# A nanobody on the sheet of an SRPBCC protein

The starting design is a 121-residue nanobody that lays its three CDR loops across the β-strands of an SRPBCC family protein from an Actinomycetes bacterium.

Target: MPELRPASHRRCRRAQRVYSGDRSTFAAPGARGFGISHLMGVAREAVTVRLPADRAFDLWTDLSRWATFIDGFARVERTDGSWPGEGAKLVWRSGPAGRGVVTERVVASEPGERFVTQVFEERLRGAQAVLFEPVDVESTRVDMELDYSLTHGGPLSGITDLLFIRRAQTDAIRRTLRRFATEAAEEARL

Starting design: QVQLVETGGGLVQPGGSLRLSCAASGFTSSILYYGWARQVPGKGLEWVSYISLMGNTDYQDSVKGRFTISRDNAKSTVYLQMNSLKPEDTAVYYCATSRRFSRDIDSFSSWGQGTQVTVSS

Computed backbone of the complex, before any changes:
């Protein structure tokens, strides 16, 4: 799936506009009055892909393929343990002006059913769940959900900041899932 | 497998408070969502609240502002603080886990045995 705008130093511009470059243009209120719930959210999207659930799970968890579908992914920096097994850890880097360094720890790895990681990055932390639900013998619904909290509020923390962040995370998930569907279709022909 | 055990139910007068606890045991590290449901006498099972791993919460309209769900991940325990209780809150309260962020009671999978809450003069 092509991006709405060409890649640049500010690749994936919509997601980064929540956290980067233009934060100062929203001139946050001087004092925070928000509780923990204002710094948290859930982003979710789903797609149906043309692979059986077991194969979709295998493709999703294959790090060598992440550059083709994970939004912002540039490279793996380190793995510890037996990816994608439970307890395995992954450190990966996004492209320039992206998400920075992202750490993921596998919390659940249920082949063909569910893959859950805890995610830690500069701007947020959360639990990322990917569910694989057979639609028929050759197709799978892939549901990706990020349950997150912001690492800290900054000048843009507030209701406006929360809305931008949720929209940006939802859009990033949608791009990832659309690219994953393309990769799944290619994988099915092999 | 996850096992859930609720405690803290009892008899309370209208306007009173109770705190329910739900202790989870077994393989709890992958539990993303806990929730509470209740069986009101003469009615079906209805969703009350849920809480995500990161602390995102949601509540049924009839309890919003009166009930507060919380969780202690280190203890694998979820709580329901119930304030300003009304006779219509009388029910068996169940703790449950969910794989999704959803108000749909059908998304709950592992269930506790329930604890009775009775609000009566």
């Amino acid at each position: 799936m092509p991006e709405l705008r060409p890649a640049s130093h500010r690749r994936c511009r919509r997601a980064q506009r929540v956290y980067s470059g233009d934060r100062s243009t929203f001139a946050a209120p001087g004092a925070r009055g928000f509780g923990i719930s204002h710094l948290m959210g859930v982003a979710r999207e789903a797609v149906t892909v043309r692979l059986p659930a077991d194969r979709a799970f295998d493709l999703w968890t294959d790090l060598s393929r992440w550059a083709t579908f994970i939004d912002g992914f540039a490279r793996v920096e380190r793995t510890d343990g037996s990816w994608p097994g439970e307890g395995a850890k992954l450190v990966w880097r996004s492209g320039p002006a992206g998400r920075g360094v992202v750490t993921e720890r596998v919390v659940a790895s249920e082949p063909g059913e569910r893959f859950v990681t805890q995610v830690f990055e500069e701007r947020l932390r959360g639990a990322q769940a990917v569910l694989f639900e057979p639609v028929d013998v050759e197709s799978t619904r892939v549901d990706m959900e990020l349950d997150y909290s912001l690492t800290h509020g900054g000048p843009l923390s507030g209701i406006t900041d929360l809305l931008f962040i949720r929209r940006a995370q939802t859009d990033a998930i949608r791009r990832t899932l659309r690219r994953f569907a393309t990769e799944a279709a290619e994988e099915a022909r092999l | 497998q996850v096992q859930l055990v609720e405690t803290g139910g009892g008899l309370v007068q209208p306007g009173g408070s109770l705190r329910l606890s739900c202790a989870a045991s077994g393989f709890t590290s992958s539990i993303l969502y806990y929730g509470w449901a209740r069986q009101v006498p003469g009615k079906g099972l209805e969703w009350v609240s849920y809480i995500s791993l990161m602390g995102n919460t949601d509540y049924q309209d009839s309890v919003k502002g009166r009930f507060t769900i919380s969780r202690d991940n280190a203890k694998s325990t979820v709580y329901l603080q119930m304030n300003s209780l009304k006779p219509e809150d009388t029910a068996v309260y169940y703790c449950a886990t969910s794989r999704r962020f959803s108000r749909d009671i059908d998304s709950f999978s592992s269930w506790g045995q329930g604890t009775q809450v009775t609000v009566s003069s």

In CDR1, S30 hydrogen-bonds to target R114, and Y33 to target E145. In CDR2, S52, N56 and the backbone of L53 and M54 all hydrogen-bond to target D147. In CDR3, R100 forms salt bridges with target E133 and D143, while F101 rests on target V42.

Every structure and outcome here is computed, and none is measured in a lab. Numbering runs sequentially along each chain, without an antibody scheme. Swaps are always made in the binder, on the best design so far, called the incumbent.

## The strands around target E145 and D147

Problem: Before I order I31->V, M54->E and S102->R, do they hurt binding?

Solution: Yes, predicted binding suffers. M54 lies against target R125, G126, D147 and Y148, whereas I31 and S102 have no steady partner. A glutamate beside target D147 may be repelled, but the design has no reliable pose to confirm this.

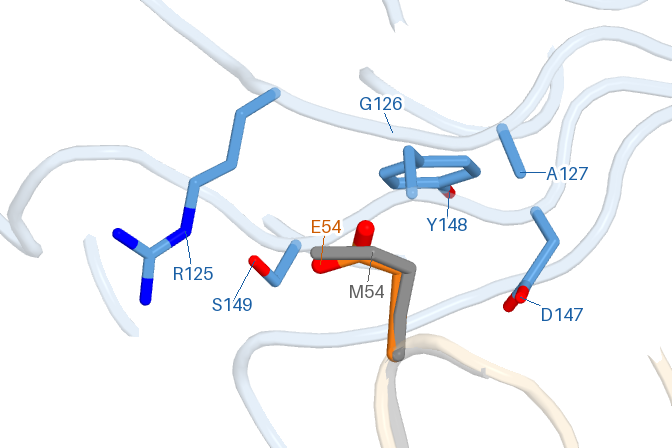
M54->E near target R125, G126 and D147, with the old side chain gray, the new one orange and target residues blue. Throughout, dashed lines are the polar contacts of just the one model drawn; a bond that most other predictions lack is treated as absent in the text.

Problem: What do S30->Y, Y33->M and R100->S mean for target engagement?

Solution: Probably no change, so the incumbent stays. Y30 trades hydrogen bonds to target R114 for packing against target E110, M33 lets go of target E145, and S100 loses the salt bridges. In the shifted pose, M54 reaches target Q118 and A127, which may help compensate.

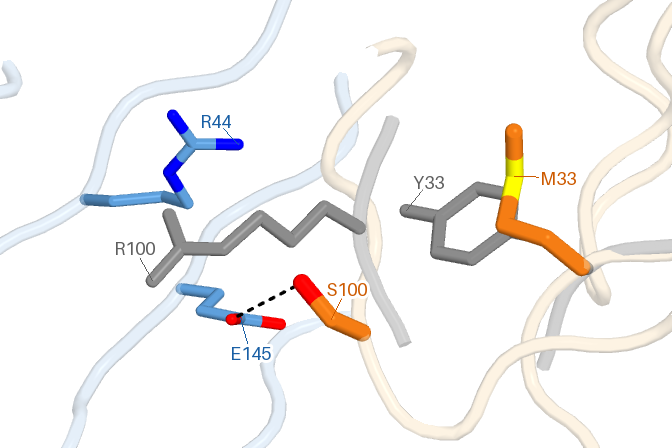
R100->S and Y33->M, with target R44 and E145.

Problem: Which way does binding move with G55->W, N56->V and R100->W?

Solution: Steeply downward in the prediction, with no dependable pose. N56 hydrogen-bonds to target D147 and the backbone of target G41, which valine's side chain cannot do. The bulky tryptophans may share the blame.

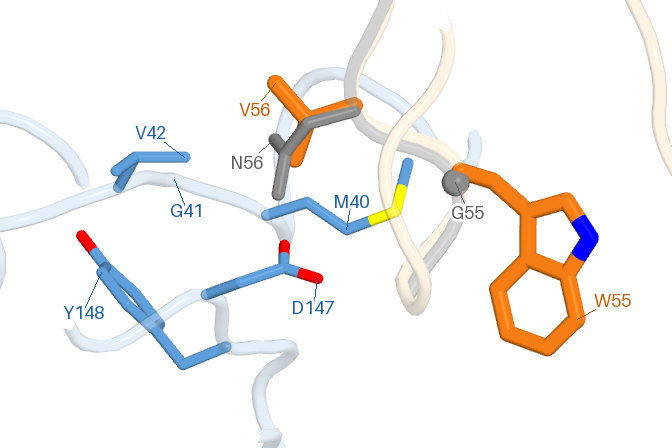
N56->V and G55->W beside target M40, G41 and D147.

Problem: Would N56->M with F101->D hurt binding?

Solution: Yes, predicted binding suffers badly, and the binder cannot be placed with confidence. Methionine lacks the hydrogen-bonding amide of N56. Aspartate replaces a ring lying on target V42 with a charge near target E145. Either could be costly.

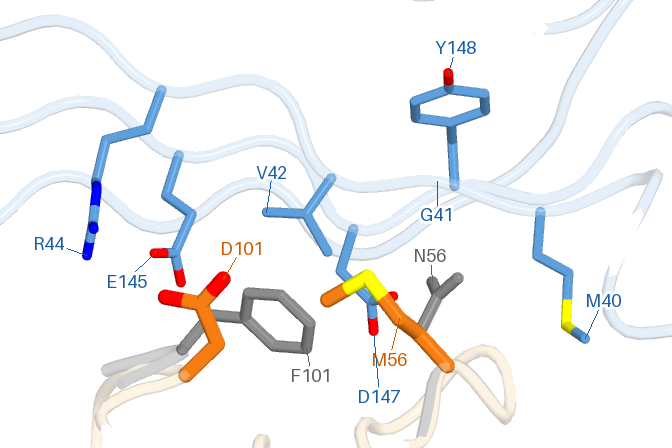
N56->M and F101->D, with target V42, E145 and D147.

## Target R114 and the neighbouring sheet

Problem: Predict the consequence of S30->T, D58->R and S102->A for engagement.

Solution: Probably stronger engagement, and this design becomes the incumbent. T30 keeps the backbone hydrogen bond to target R114, while R58 and A102 just brush target T25 and R44, respectively. The pose shifts: R99 gains a backbone bond to target R114, F101 moves from target V42 to A129, and R100 loses its bridge to target D143. No single swap can be credited.

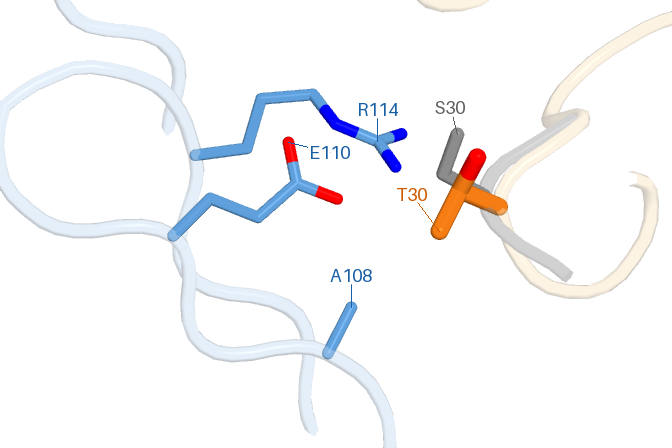
S30->T beside target A108, E110 and R114.

Problem: For T30->S, L53->F and A102->S, what is the direction of any change?

Solution: Downward: modelled binding deteriorates sharply. Both serines keep their predecessors' contacts. F53 finds target V107, Q118 and A127, but the backbone bonds from binder positions 53 and 54 to target D147 disappear. The larger ring may displace CDR2.

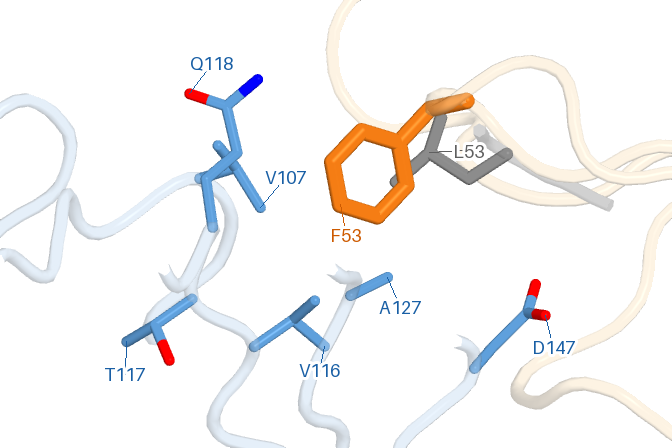
L53->F among target V107, Q118, A127 and D147.

Problem: Before F101->L, I105->V and F108->E go on the order sheet, do they cost any binding?

Solution: Yes, a great deal in the prediction. F101 spreads over target A129, L131, D143, M144 and E145. In a different pose, L101 covers only target A129 and E145. The other positions contribute little contact, so the lost ring is the likeliest cause.

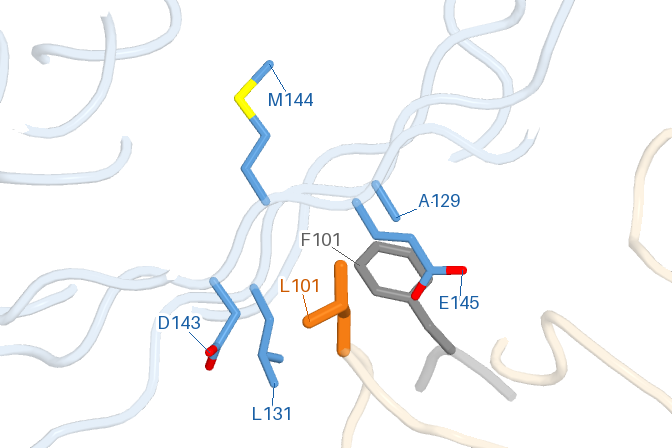
F101->L, with target A129, L131 and E145.

Problem: How should Y33->K and N56->S affect engagement?

Solution: Probably much weaker engagement, and no trustworthy pose emerges. Y33 hydrogen-bonds to target E145, and N56 links target G41 and D147. Serine is polar too, but may be too short to span that gap.

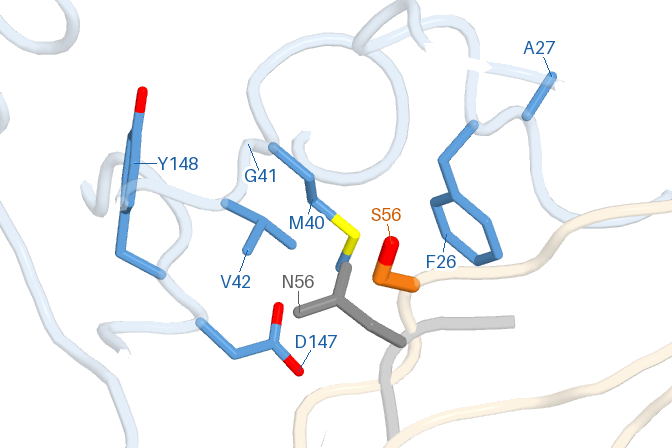
N56->S near target M40, G41 and D147.

Problem: Does binding go up or down with M54->Q, A102->E and D106->Y?

Solution: Far down, as computed, leaving the pose uncertain. M54 packs along target R125, G126, A127 and D147, while A102 and D106 only graze the surface. As with glutamate earlier, a polar residue may replace methionine poorly, though neither design isolates that swap.

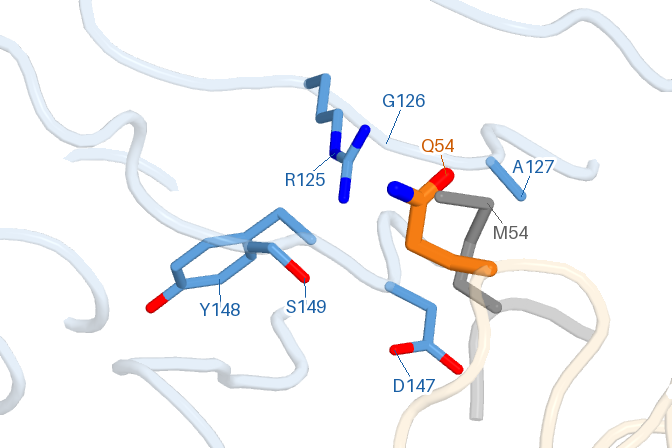
M54->Q beside target R125, G126, A127 and D147.

## The flanks at target V107 and M40

Problem: Do T30->L, Y33->T and G55->A hurt binding?

Solution: No, they are predicted to help, and all three pass into the new incumbent. In a different pose, L30 keeps the backbone bond to target R114 and adds packing against target V107 and A108. T33 loses the bond to target E145, and A55 has no steady partner. Leucine's fit to a nonpolar patch plausibly explains the gain.

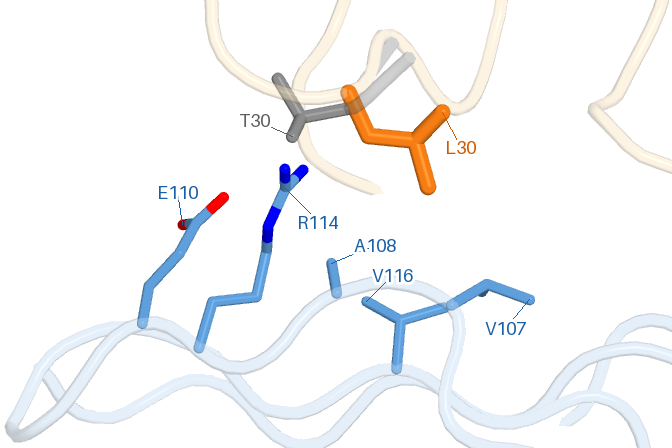
T30->L, with target V107, A108 and R114.

Problem: Predict what N56->Y and R58->L do to engagement.

Solution: Probably far weaker engagement. The pose changes, and Y56 still meets target M40 but loses the hydrogen bonds to target D147 and the Y148 backbone. L58 rests on target F26, giving up arginine's bond to target S24. Packing seems a poor substitute for these polar links.

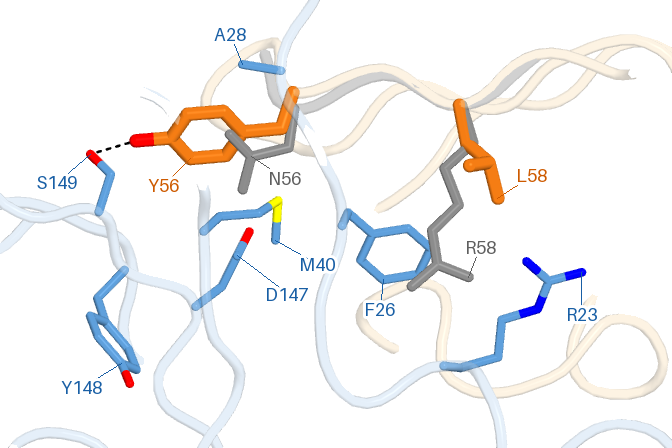
N56->Y and R58->L near target F26, M40, D147 and Y148.

Problem: For T57->N, Y59->F and R100->Y, which direction does binding take?

Solution: Neither: predicted binding is about level, and the incumbent stays. Y100 gives up salt bridges to target D143 and E145, but packs against both and L131, and hydrogen-bonds to target E133. N57 and F59 make only glancing contact. The charge on R100 looks dispensable.

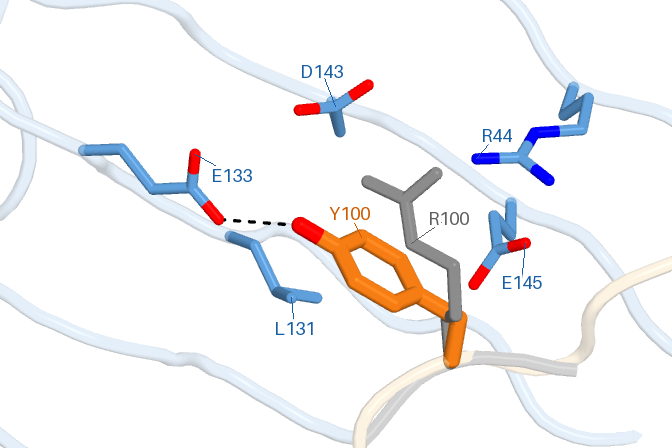
R100->Y among target L131, E133, D143 and E145.

Problem: If I order L30->S with R58->D, do I lose binding?

Solution: Yes, predicted binding suffers. S30 retains the backbone bond to target R114 but leaves target V107 and A108, and D58 loses touch with target S24 and T25. Both swaps restore starting residues, suggesting that at least one of L30 and R58 matters.

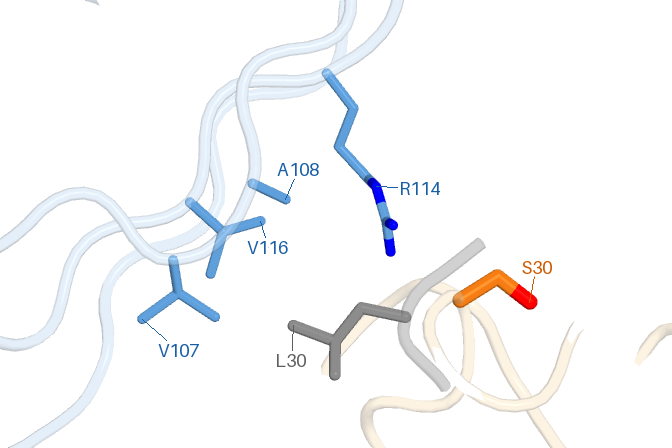
L30->S beside target V107, A108 and R114.

Problem: What follows for engagement from L30->I, S52->V and L53->Y?

Solution: Probably a large loss, with no settled pose. Valine lacks the hydroxyl that lets S52 hydrogen-bond to target D147. Y53 may crowd CDR2, as suspected for phenylalanine, and the part played by I30 cannot be separated out.

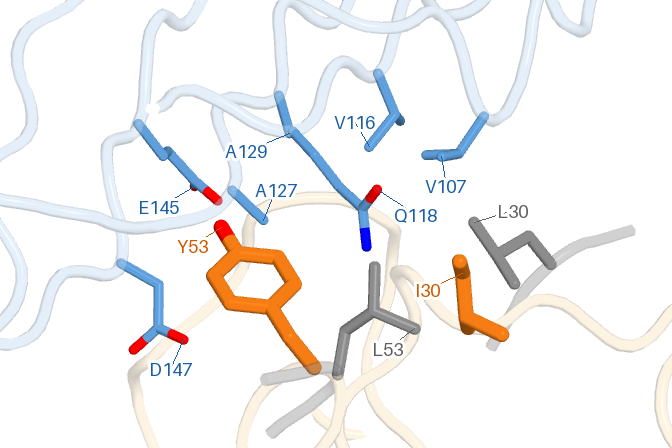
L30->I and L53->Y, with target V107, V116, A127 and D147.

## CDR3 and the surface near target R44

Problem: Indicate the direction of any binding change for T33->Y and R103->S.

Solution: Upward: predicted binding improves, making this the incumbent. R103 sits near the like charge of target R166, whereas S103 has no steady contact. Y33 skims target V42 and D147, where T33 has no partner. Relief of repulsion is a plausible reason, although the tyrosine or the shifted pose may contribute.

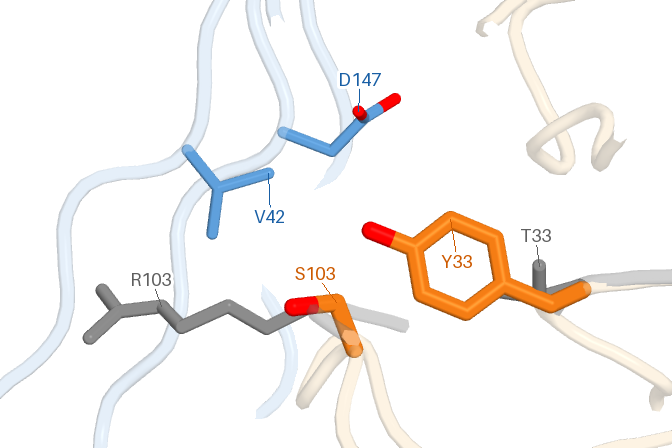
R103->S and T33->Y, with target V42 and D147.

Problem: Would ordering L30->D, S103->Y and I105->F set binding back?

Solution: Yes, severely in the prediction. D30 gains a salt bridge to target R114, but loses target V107 and V116 and approaches the like charge of target E110. Y103 leans on target R44, and F105 has no steady partner. The new contacts apparently cannot repay the lost nonpolar packing.

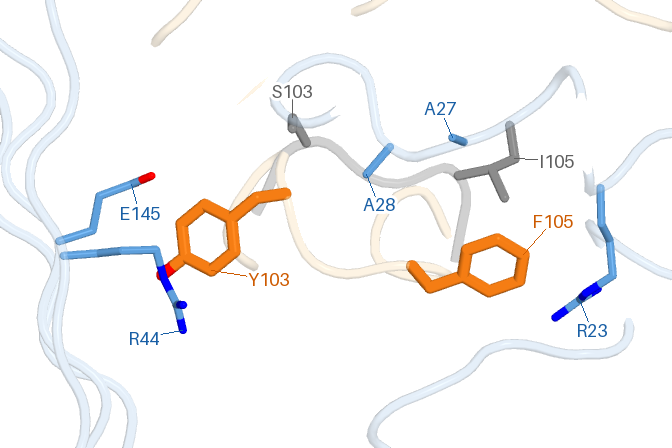
I105->F and S103->Y, with target R23, R44 and E145.

Problem: Predict engagement after L30->S, S103->R and I105->L.

Solution: Probably far weaker. In a different pose, S30 loses the packing against target V107, A108 and V116. R103 bridges to target D143 but lies close to the positive target residues R44 and R141, while L105 loses isoleucine's faint contacts. Lost packing and renewed repulsion may add up.

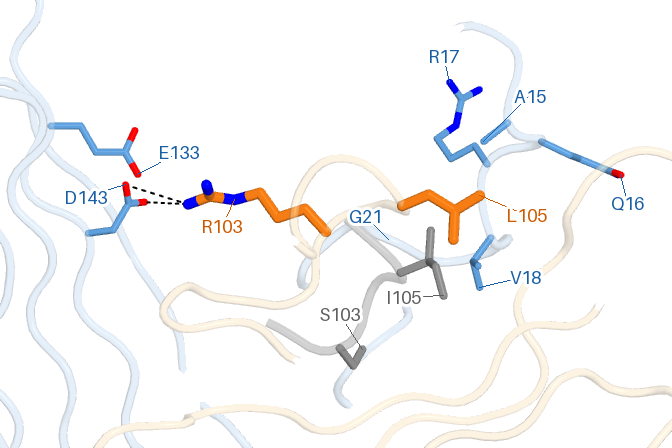
I105->L and S103->R, with target A15, R17, E133 and D143.

## The whole interface

The best design is the one produced by T33->Y and R103->S. Relative to the start it carries S30->L, G55->A, D58->R, S102->A and R103->S. Its predicted binding is far better, and its interface is modelled with confidence.

Final design: QVQLVETGGGLVQPGGSLRLSCAASGFTSLILYYGWARQVPGKGLEWVSYISLMANTRYQDSVKGRFTISRDNAKSTVYLQMNSLKPEDTAVYYCATSRRFASDIDSFSSWGQGTQVTVSS

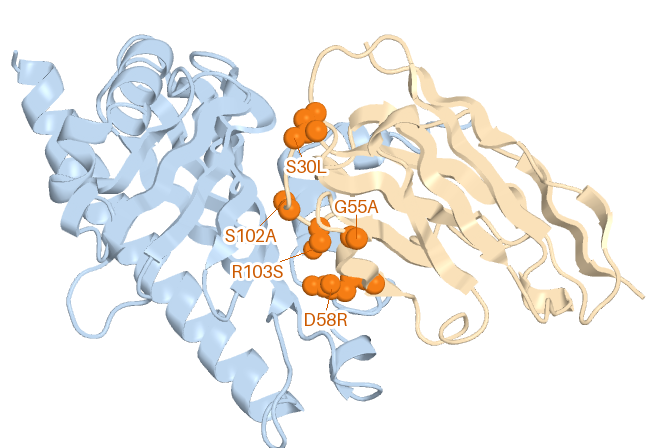
The final complex, with the target pale blue, the binder pale orange and side chains that differ from the start as orange spheres.

Because the swaps come in groups, the preferences of single positions are inferences. The predictions favor small hydrogen-bonding side chains around target D147, supplied by S52 and N56, and every design that replaces either fares far worse. They also favor nonpolar cover for the sheet: L30 on target V107, A108 and V116, M54 on target Q118, F120, G126 and A127, and the F101 ring on target A127, A129, E145 and D147. Arginine appears to suit binder position 58, near target M40. R100 bridges to target D143 and E145, though designs with serine or tyrosine there hold level.

The predictions disfavor designs with serine or aspartate in place of L30, an aromatic ring at binder position 53, a polar replacement for M54, a smaller residue in place of F101, or an arginine at binder position 103, close to the target's own positive charges.